Editing a nanobody against ComFB

The target is competence protein ComFB from Shewanella: MQLEIRNYYEVLLMELLSDEGLLDELPEDYLADLCCVTLNQLPVRYIRHLVDTYFFEDYSELSEMRTEIQTALEKSRAFLKANLHKTNS

The starting nanobody, numbered sequentially rather than by an antibody scheme: EVQLVESGGGVVQPGGSLRLSCAASGFNLFGYTMYWYRQAAGIERELIASISIFGKINYVDSVKGRFTISRDNSENTMYLQMNSLRAEDTGLYYCAKYEYEGFTLRRPNEKNGYWGQGTLVTVSS

Here is the predicted structure of the unmutated complex.
Amino acid sequence: MQLEIRNYYEVLLMELLSDEGLLDELPEDYLADLCCVTLNQLPVRYIRHLVDTYFFEDYSELSEMRTEIQTALEKSRAFLKANLHKTNS
Amino acid sequence: EVQLVESGGGVVQPGGSLRLSCAASGFNLFGYTMYWYRQAAGIERELIASISIFGKINYVDSVKGRFTISRDNSENTMYLQMNSLRAEDTGLYYCAKYEYEGFTLRRPNEKNGYWGQGTLVTVSS
Repeated sequence: MQLEIRNYYEVLLMELLSDEGLLDELPEDYLADLCCVTLNQLPVRYIRHLVDTYFFEDYSELSEMRTEIQTALEKSRAFLKANLHKTNS
Repeated sequence: EVQLVESGGGVVQPGGSLRLSCAASGFNLFGYTMYWYRQAAGIERELIASISIFGKINYVDSVKGRFTISRDNSENTMYLQMNSLRAEDTGLYYCAKYEYEGFTLRRPNEKNGYWGQGTLVTVSS
């Protein structure tokens, strides 16, 4: 049995990175670390793949989630910069 | 059940306009990045426009300034307004949505997506 379940924050993070052009600019290993550190700061929002998104459209939730992700990304980039420089020194 | 149904195609003269519709059922169109593609005879499908979940719009250069993508949440429908049509715009027009297959670093794309049946646009004198 395969359940079609997604953490919607994973979907939105990838959309934001794509919209900002970062998927093309940053190395894959860095992007993987960035995504992990960022997602670990975010709440979980599990959805069924196709159905649960019906309940988002009438609210400003997507705009709020976008801001939440952007804030987490900024913290993640600062964290990774500090830790990568430490390992290279 | 996910379905996409395109409509609004037809025959127009060069310089004319058409408005295509992509009606979605089985999912909320605003929760996904949506795409318009076209296919001329004997050619592979060409991405022409997209609108991201967050509303960022992209067009290929050949349609910029002539085509406008939009969405209507109350109708669960995406639109493509096509102005200043040219003969080279002739083709079968598809809307698409994609599925994420796990957390990959590549953009979800047409290989992982759902497609409509297409609506035919013919630009001829």

Every structure and every effect on binding described here comes from computation, not from experiment.

What does G31A, which adds a methyl group in CDR1, do to the starting design? Predicted affinity stays about the same. Glycine and alanine both make a backbone hydrogen bond to target Y8, and the methyl adds no steady contact. The starting design remains the reference, the best design so far, on which each variant is built and against which it is judged.

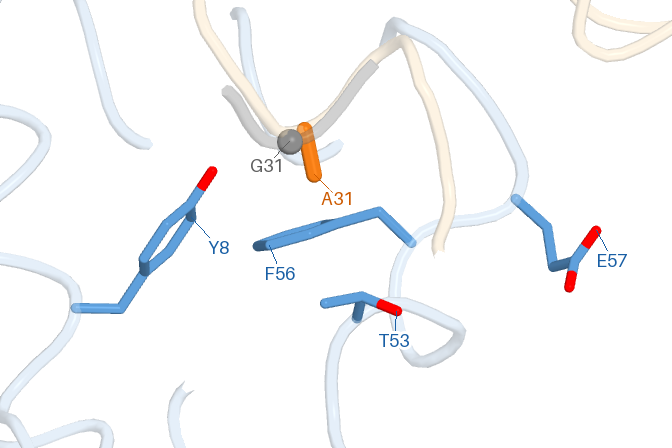
G31A near target Y8, T53 and F56, with the old side chain gray, the new one orange and target residues blue. Each close-up shows one of several predicted models, with close polar atoms joined by dashes; the text goes by what most predictions agree on, which may be fewer bonds.

How does a variant with F54D in CDR2 and E99H and G102Y in CDR3 fare? Predicted affinity falls sharply. Binder F54 lies against target L12, E15, L16 and R66, whereas the other two positions only graze the target. The variant cannot be placed reliably, so its contacts are unknown, but a negative charge probably suits a site between two leucines and a glutamate poorly.

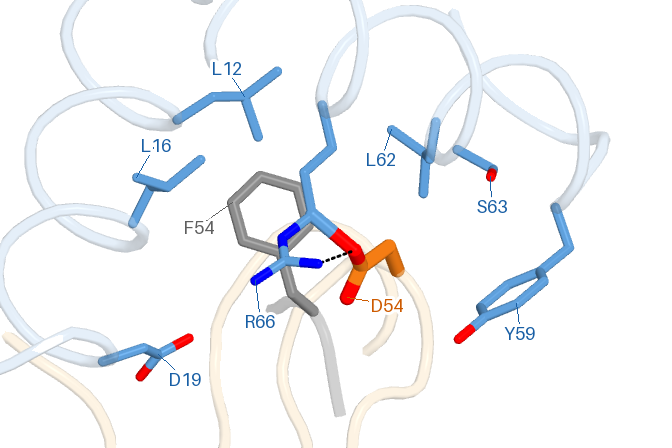
F54D among target L12, L16, D19 and R66.

What follows from rewriting three neighbors in CDR1 as G26F, F27R and N28P? Predicted affinity increases, and this variant becomes the reference. The hydrogen bonds from binder G26 to target Y54 and from binder N28 to the backbone of target T53 disappear. The new phenylalanine finds no lasting partner, while arginine and proline only brush the target loop around V51 and D52. These contacts do not explain the gain, though proline may help by stiffening CDR1.

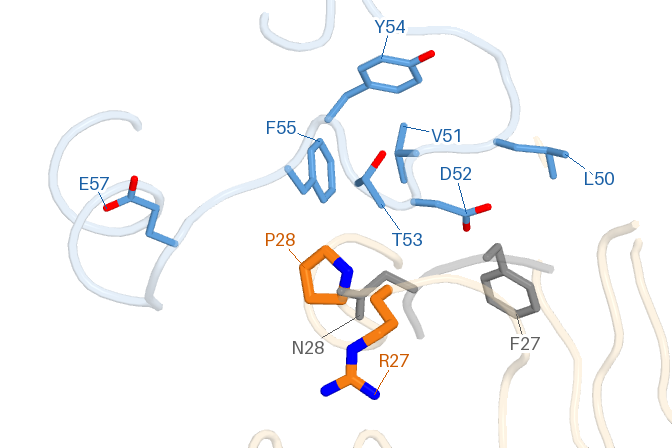
N28P and F27R beside the target stretch from L50 to F55.

What happens with F30G, Y32F and F103L together? They decrease predicted affinity. Glycine gives up the contacts of binder F30 with target F56 and L62 and hardly reaches Y59. Y32F removes a hydrogen bond to the backbone of target V51. Leucine at binder position 103 still meets target E10 and M14 but, unlike the longer phenylalanine, misses C35 and L39. Any of these losses could outweigh a new hydrogen bond from binder N73 to target Y59.

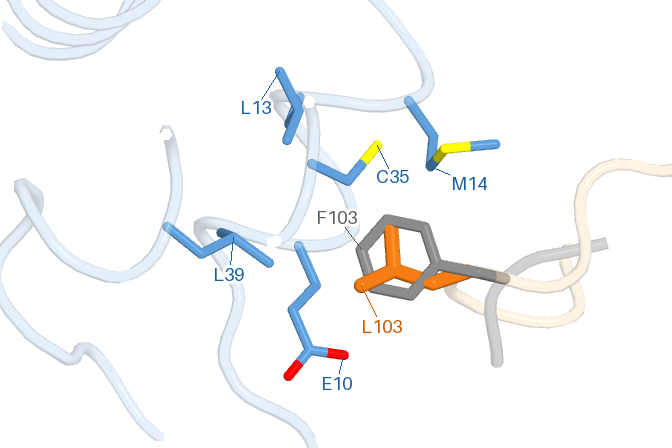
F103L with target E10, M14, C35 and L39.

Where do F26G, R27F and P28S take the design? Predicted affinity falls. Two edits restore starting residues, and both of those lightly touch target L50, while the serine skims target T53. Elsewhere, binder E99 stops resting against target H49. Since the edited positions make little contact before or after, a change in loop shape is a plausible cause.

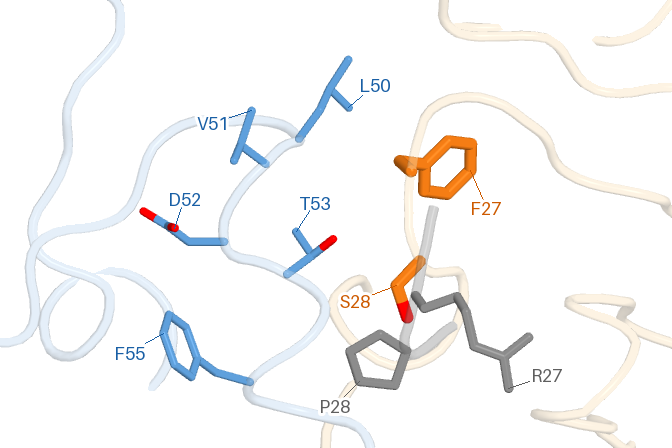
P28S and R27F near target L50, V51, D52 and T53.

What if F26G and R27F come with F30H instead? Predicted affinity decreases here too, although binder P28 is retained. Binder F27 settles against target L50, but the smaller, more polar histidine keeps only target Y59, losing F56 and L62. Binder E99 again loses its packing with target H49. The two shared edits may be responsible, or position 30 may need a more hydrophobic ring.

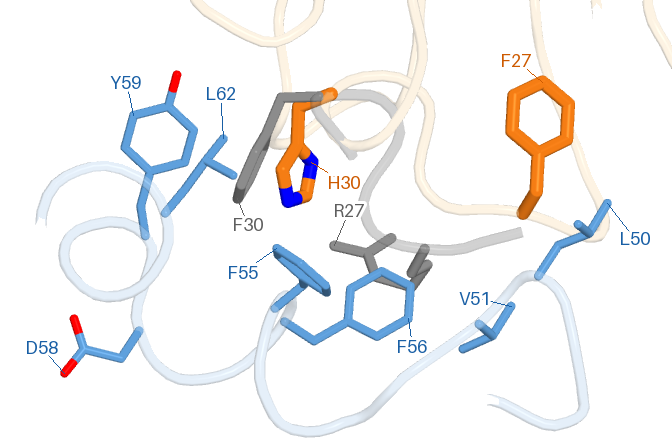
F30H and R27F with target L50, F56, Y59 and L62.

How do P28G, G31L and K56R compare with the reference? The result is a fall in predicted affinity. Arginine preserves the contacts of lysine with target D19, and glycine, like proline, makes little contact. Leucine keeps the backbone bond to target Y8 and adds packing with target Y8, T53, F56 and L62, but binder I53 loses its own contact with that L62. The leucine may crowd its neighbor, and the glycine may loosen the loop.

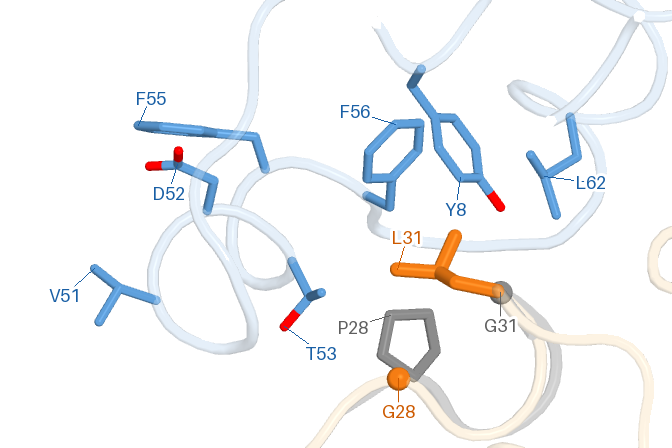
G31L and P28G near target Y8, T53, F56 and L62.

What is the effect of G31F, T33A and E99D? Predicted affinity decreases. The new ring reaches target Y8 and L62, and binder I53 again loses the latter, which fits the idea of crowding. Alanine lacks the hydroxyl for a hydrogen bond to target E15. The shorter aspartate forms a hydrogen bond with target H49 but gives up a salt bridge to target R6. These possible costs cannot be separated.

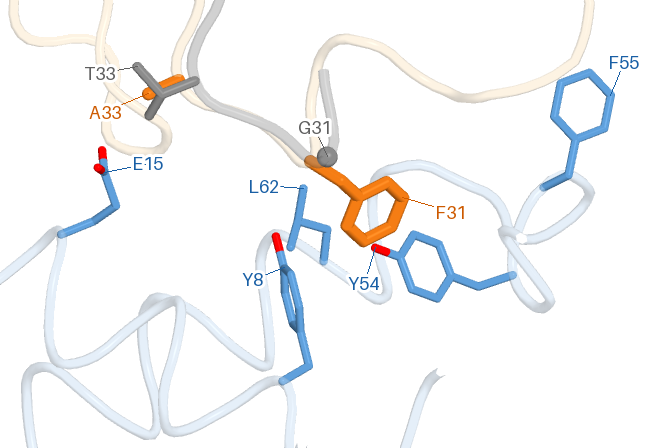
G31F and T33A with target Y8, E15 and L62.

Which way do R27F, Y32F and I53L move the prediction? Predicted affinity falls. Binder position 27 stays at the fringe, and position 32 loses its hydrogen bond to the backbone of target V51. Leucine still contacts target L12 and E15, but without isoleucine's backbone bond to that glutamate or its contact with target L62. Branching may therefore matter even between side chains of equal size.

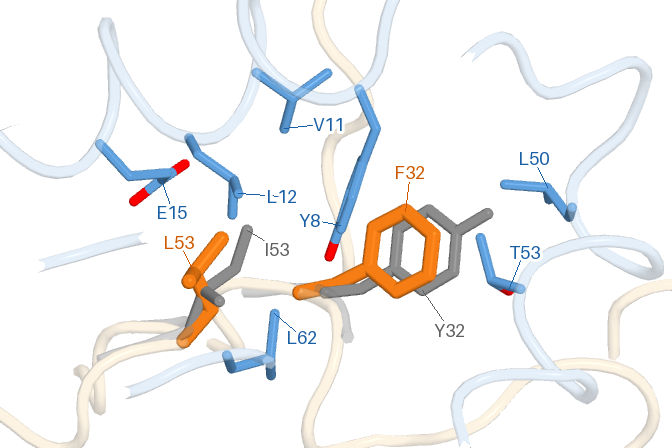
I53L and Y32F near target L12, E15, T53 and L62.

What does G31A do on its own in the current reference? This time predicted affinity rises, and the variant becomes the reference. The backbone bond to target Y8 persists, and neighboring binder F30 gains contact with target D58. The same edit was neutral before binder positions 26 to 28 changed, so its value depends on context. A methyl may be just enough to settle the altered loop.

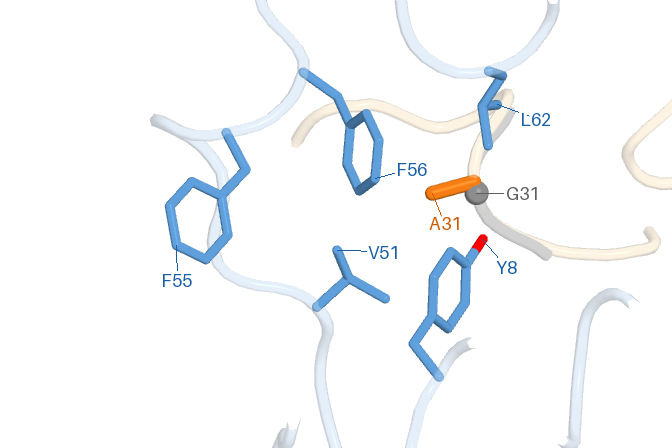
G31A with target Y8, F56 and L62.

What comes of combining F54K, K56Y and Y98N? Predicted affinity decreases steeply, and no dependable binding arrangement emerges. In the reference, binder F54 covers target L12 and L16, binder K56 hydrogen-bonds to the backbone of target D19, and binder Y98 has no stable contact. Both variants with a charge at position 54 fare very poorly, suggesting a need for a hydrophobic group, though neither isolates that edit.

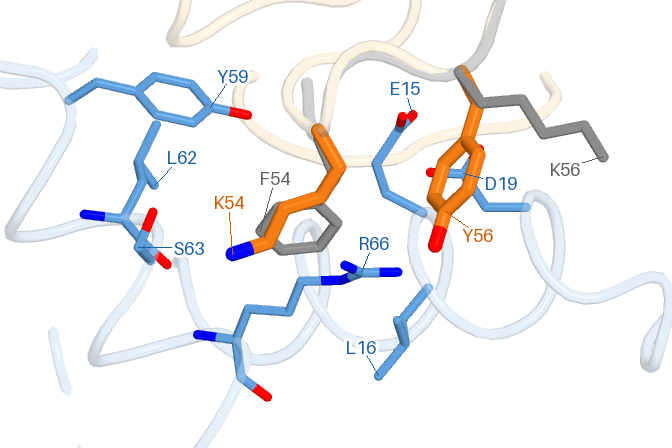
F54K and K56Y, laid onto the reference pose, near target L16, D19 and R66.

How does the design respond to R27Y, G55Y and K97M? Its predicted affinity falls. Binder Y27 now leans on target L50 and D52, binder Y55 on target Y59, and binder Y114 on target L50, while methionine stays as marginal as lysine. However, binder P28 loses its contact with target F56, and binder R71 its hydrogen bond to target Y59. The added rings may displace interactions worth more than those they create.

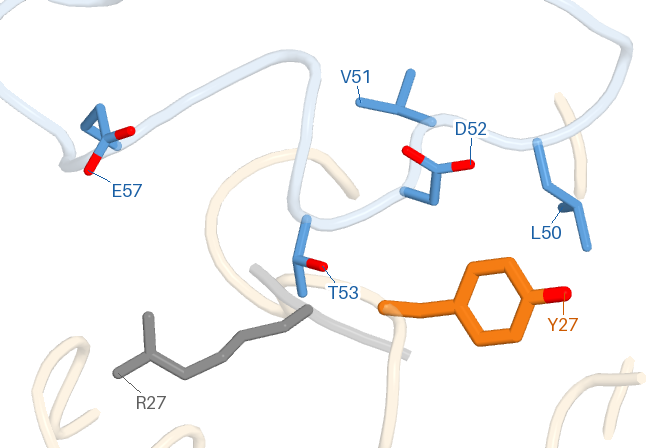
R27Y beside target L50, D52 and T53.

What about S52H, K56Y and L105M? There is a large decrease in predicted affinity. In the reference, binder S52 and K56 both hydrogen-bond to target D19, and binder L105 touches target L23. The variant's placement is too uncertain to read new contacts, but two bulky rings plausibly disrupt the polar contacts around that aspartate.

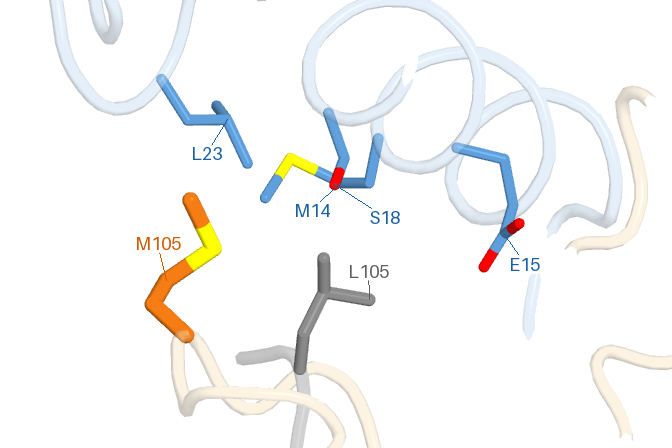
L105M, laid onto the reference pose, near target M14, S18 and L23.

How do S52G, Y100D and F103S turn out? Predicted affinity falls a long way, again without a trustworthy pose. Glycine removes the hydroxyl that bonds to target D19. Binder Y100 had engaged target R6, V11 and E15, and binder F103 had covered target E10, M14, C35 and L39. Small polar replacements probably leave much of this surface bare, and aspartate may be repelled by the target's glutamates.

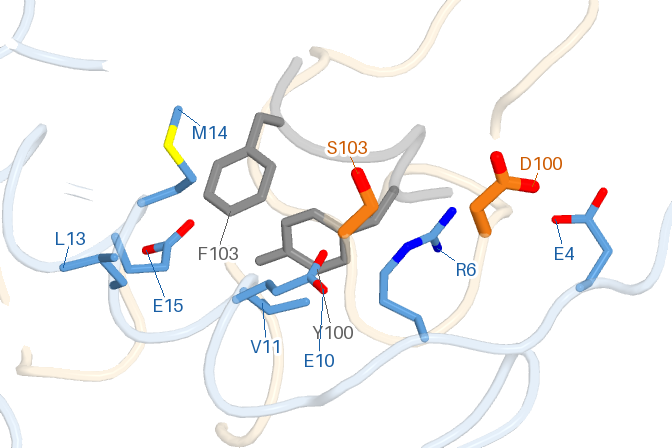
F103S and Y100D, laid onto the reference pose, near target R6, E10, V11, M14 and E15.

What do Y32F, T33G and Y100W do together? Predicted affinity rises sharply, making this variant the reference. Tryptophan gives up tyrosine's contacts with target R6, keeps target V11 and a hydrogen bond to E15, and spreads onto target M14, S18 and L23. Binder Y98 gains a hydrogen bond to target E15, perhaps replacing the one lost with binder T33, and binder L105 meets target E28. The bond from binder position 32 to target V51 is lost. The broad indole ring is a likely contributor, possibly with glycine making room, but no edit is tested alone.

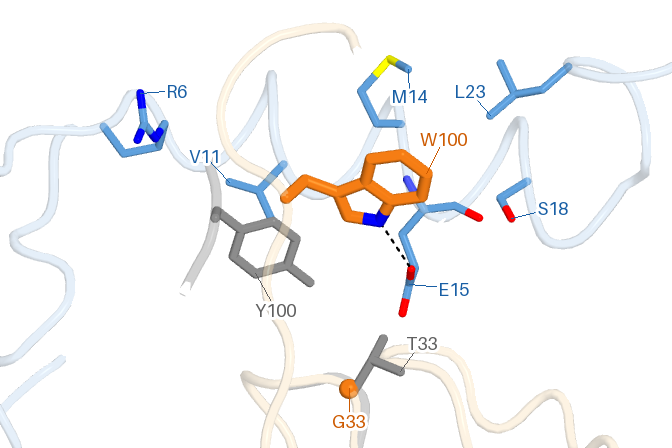
Y100W and T33G with target V11, M14, E15, S18 and L23.

What results from F26G, P28S and W100Y? Predicted affinity decreases greatly. Tyrosine contacts target R6, V11 and M14 but lacks tryptophan's hold on target E15, S18 and L23. Serine loses proline's contact with target F56, while binder position 26 remains unengaged. Binder F30 also parts from target D58 and L62. This fits roles for both tryptophan and proline without showing which matters more.

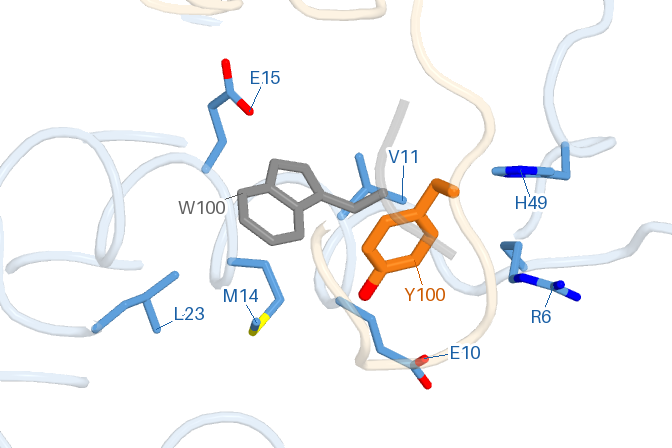
W100Y near target R6, V11, M14, E15 and L23.

The best design overall carries G26F, F27R, N28P, G31A, Y32F, T33G and Y100W. Its interface is modelled with confidence, and its predicted affinity is far above that of the start.

Its sequence is: EVQLVESGGGVVQPGGSLRLSCAASFRPLFAFGMYWYRQAAGIERELIASISIFGKINYVDSVKGRFTISRDNSENTMYLQMNSLRAEDTGLYYCAKYEWEGFTLRRPNEKNGYWGQGTLVTVSS

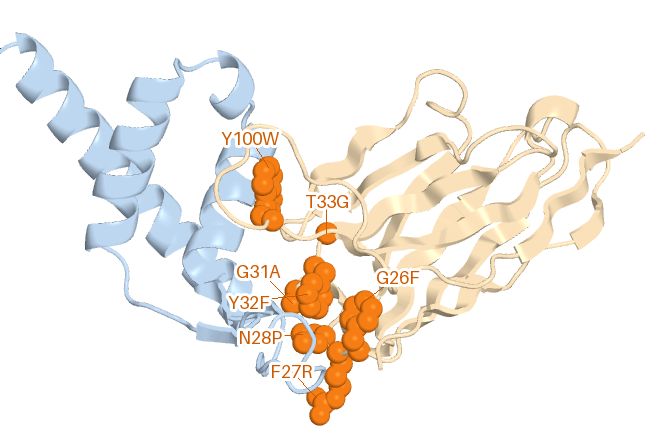
The final complex, with the target pale blue, the binder pale orange and side chains that differ from the start as orange spheres.

Against ComFB, the predictions favor large hydrophobic side chains laid along the target's helices. In CDR3, binder W100 spans target V11, M14 and L23, while binder F103 reaches target C35 and L39. In CDR2, branched I53 and aromatic F54 together cover target L12, L16 and L62. Polar partners complete this surface: binder Y98 and W100 hydrogen-bond to target E15, and binder S52, K56 and R107 engage target D19.

In CDR1, the predictions favor proline at 28, phenylalanine at 30 and a small alanine at 31, all gathered around target F56. The hydrogen bonds from binder positions 32 and 33 appear dispensable, at least alongside binder W100. The warnings come from combined edits and so remain inferences: in the binder, avoid a charge at 54, bulky residues at 31, rings at 52 and 56, and smaller side chains at 30, 100 or 103.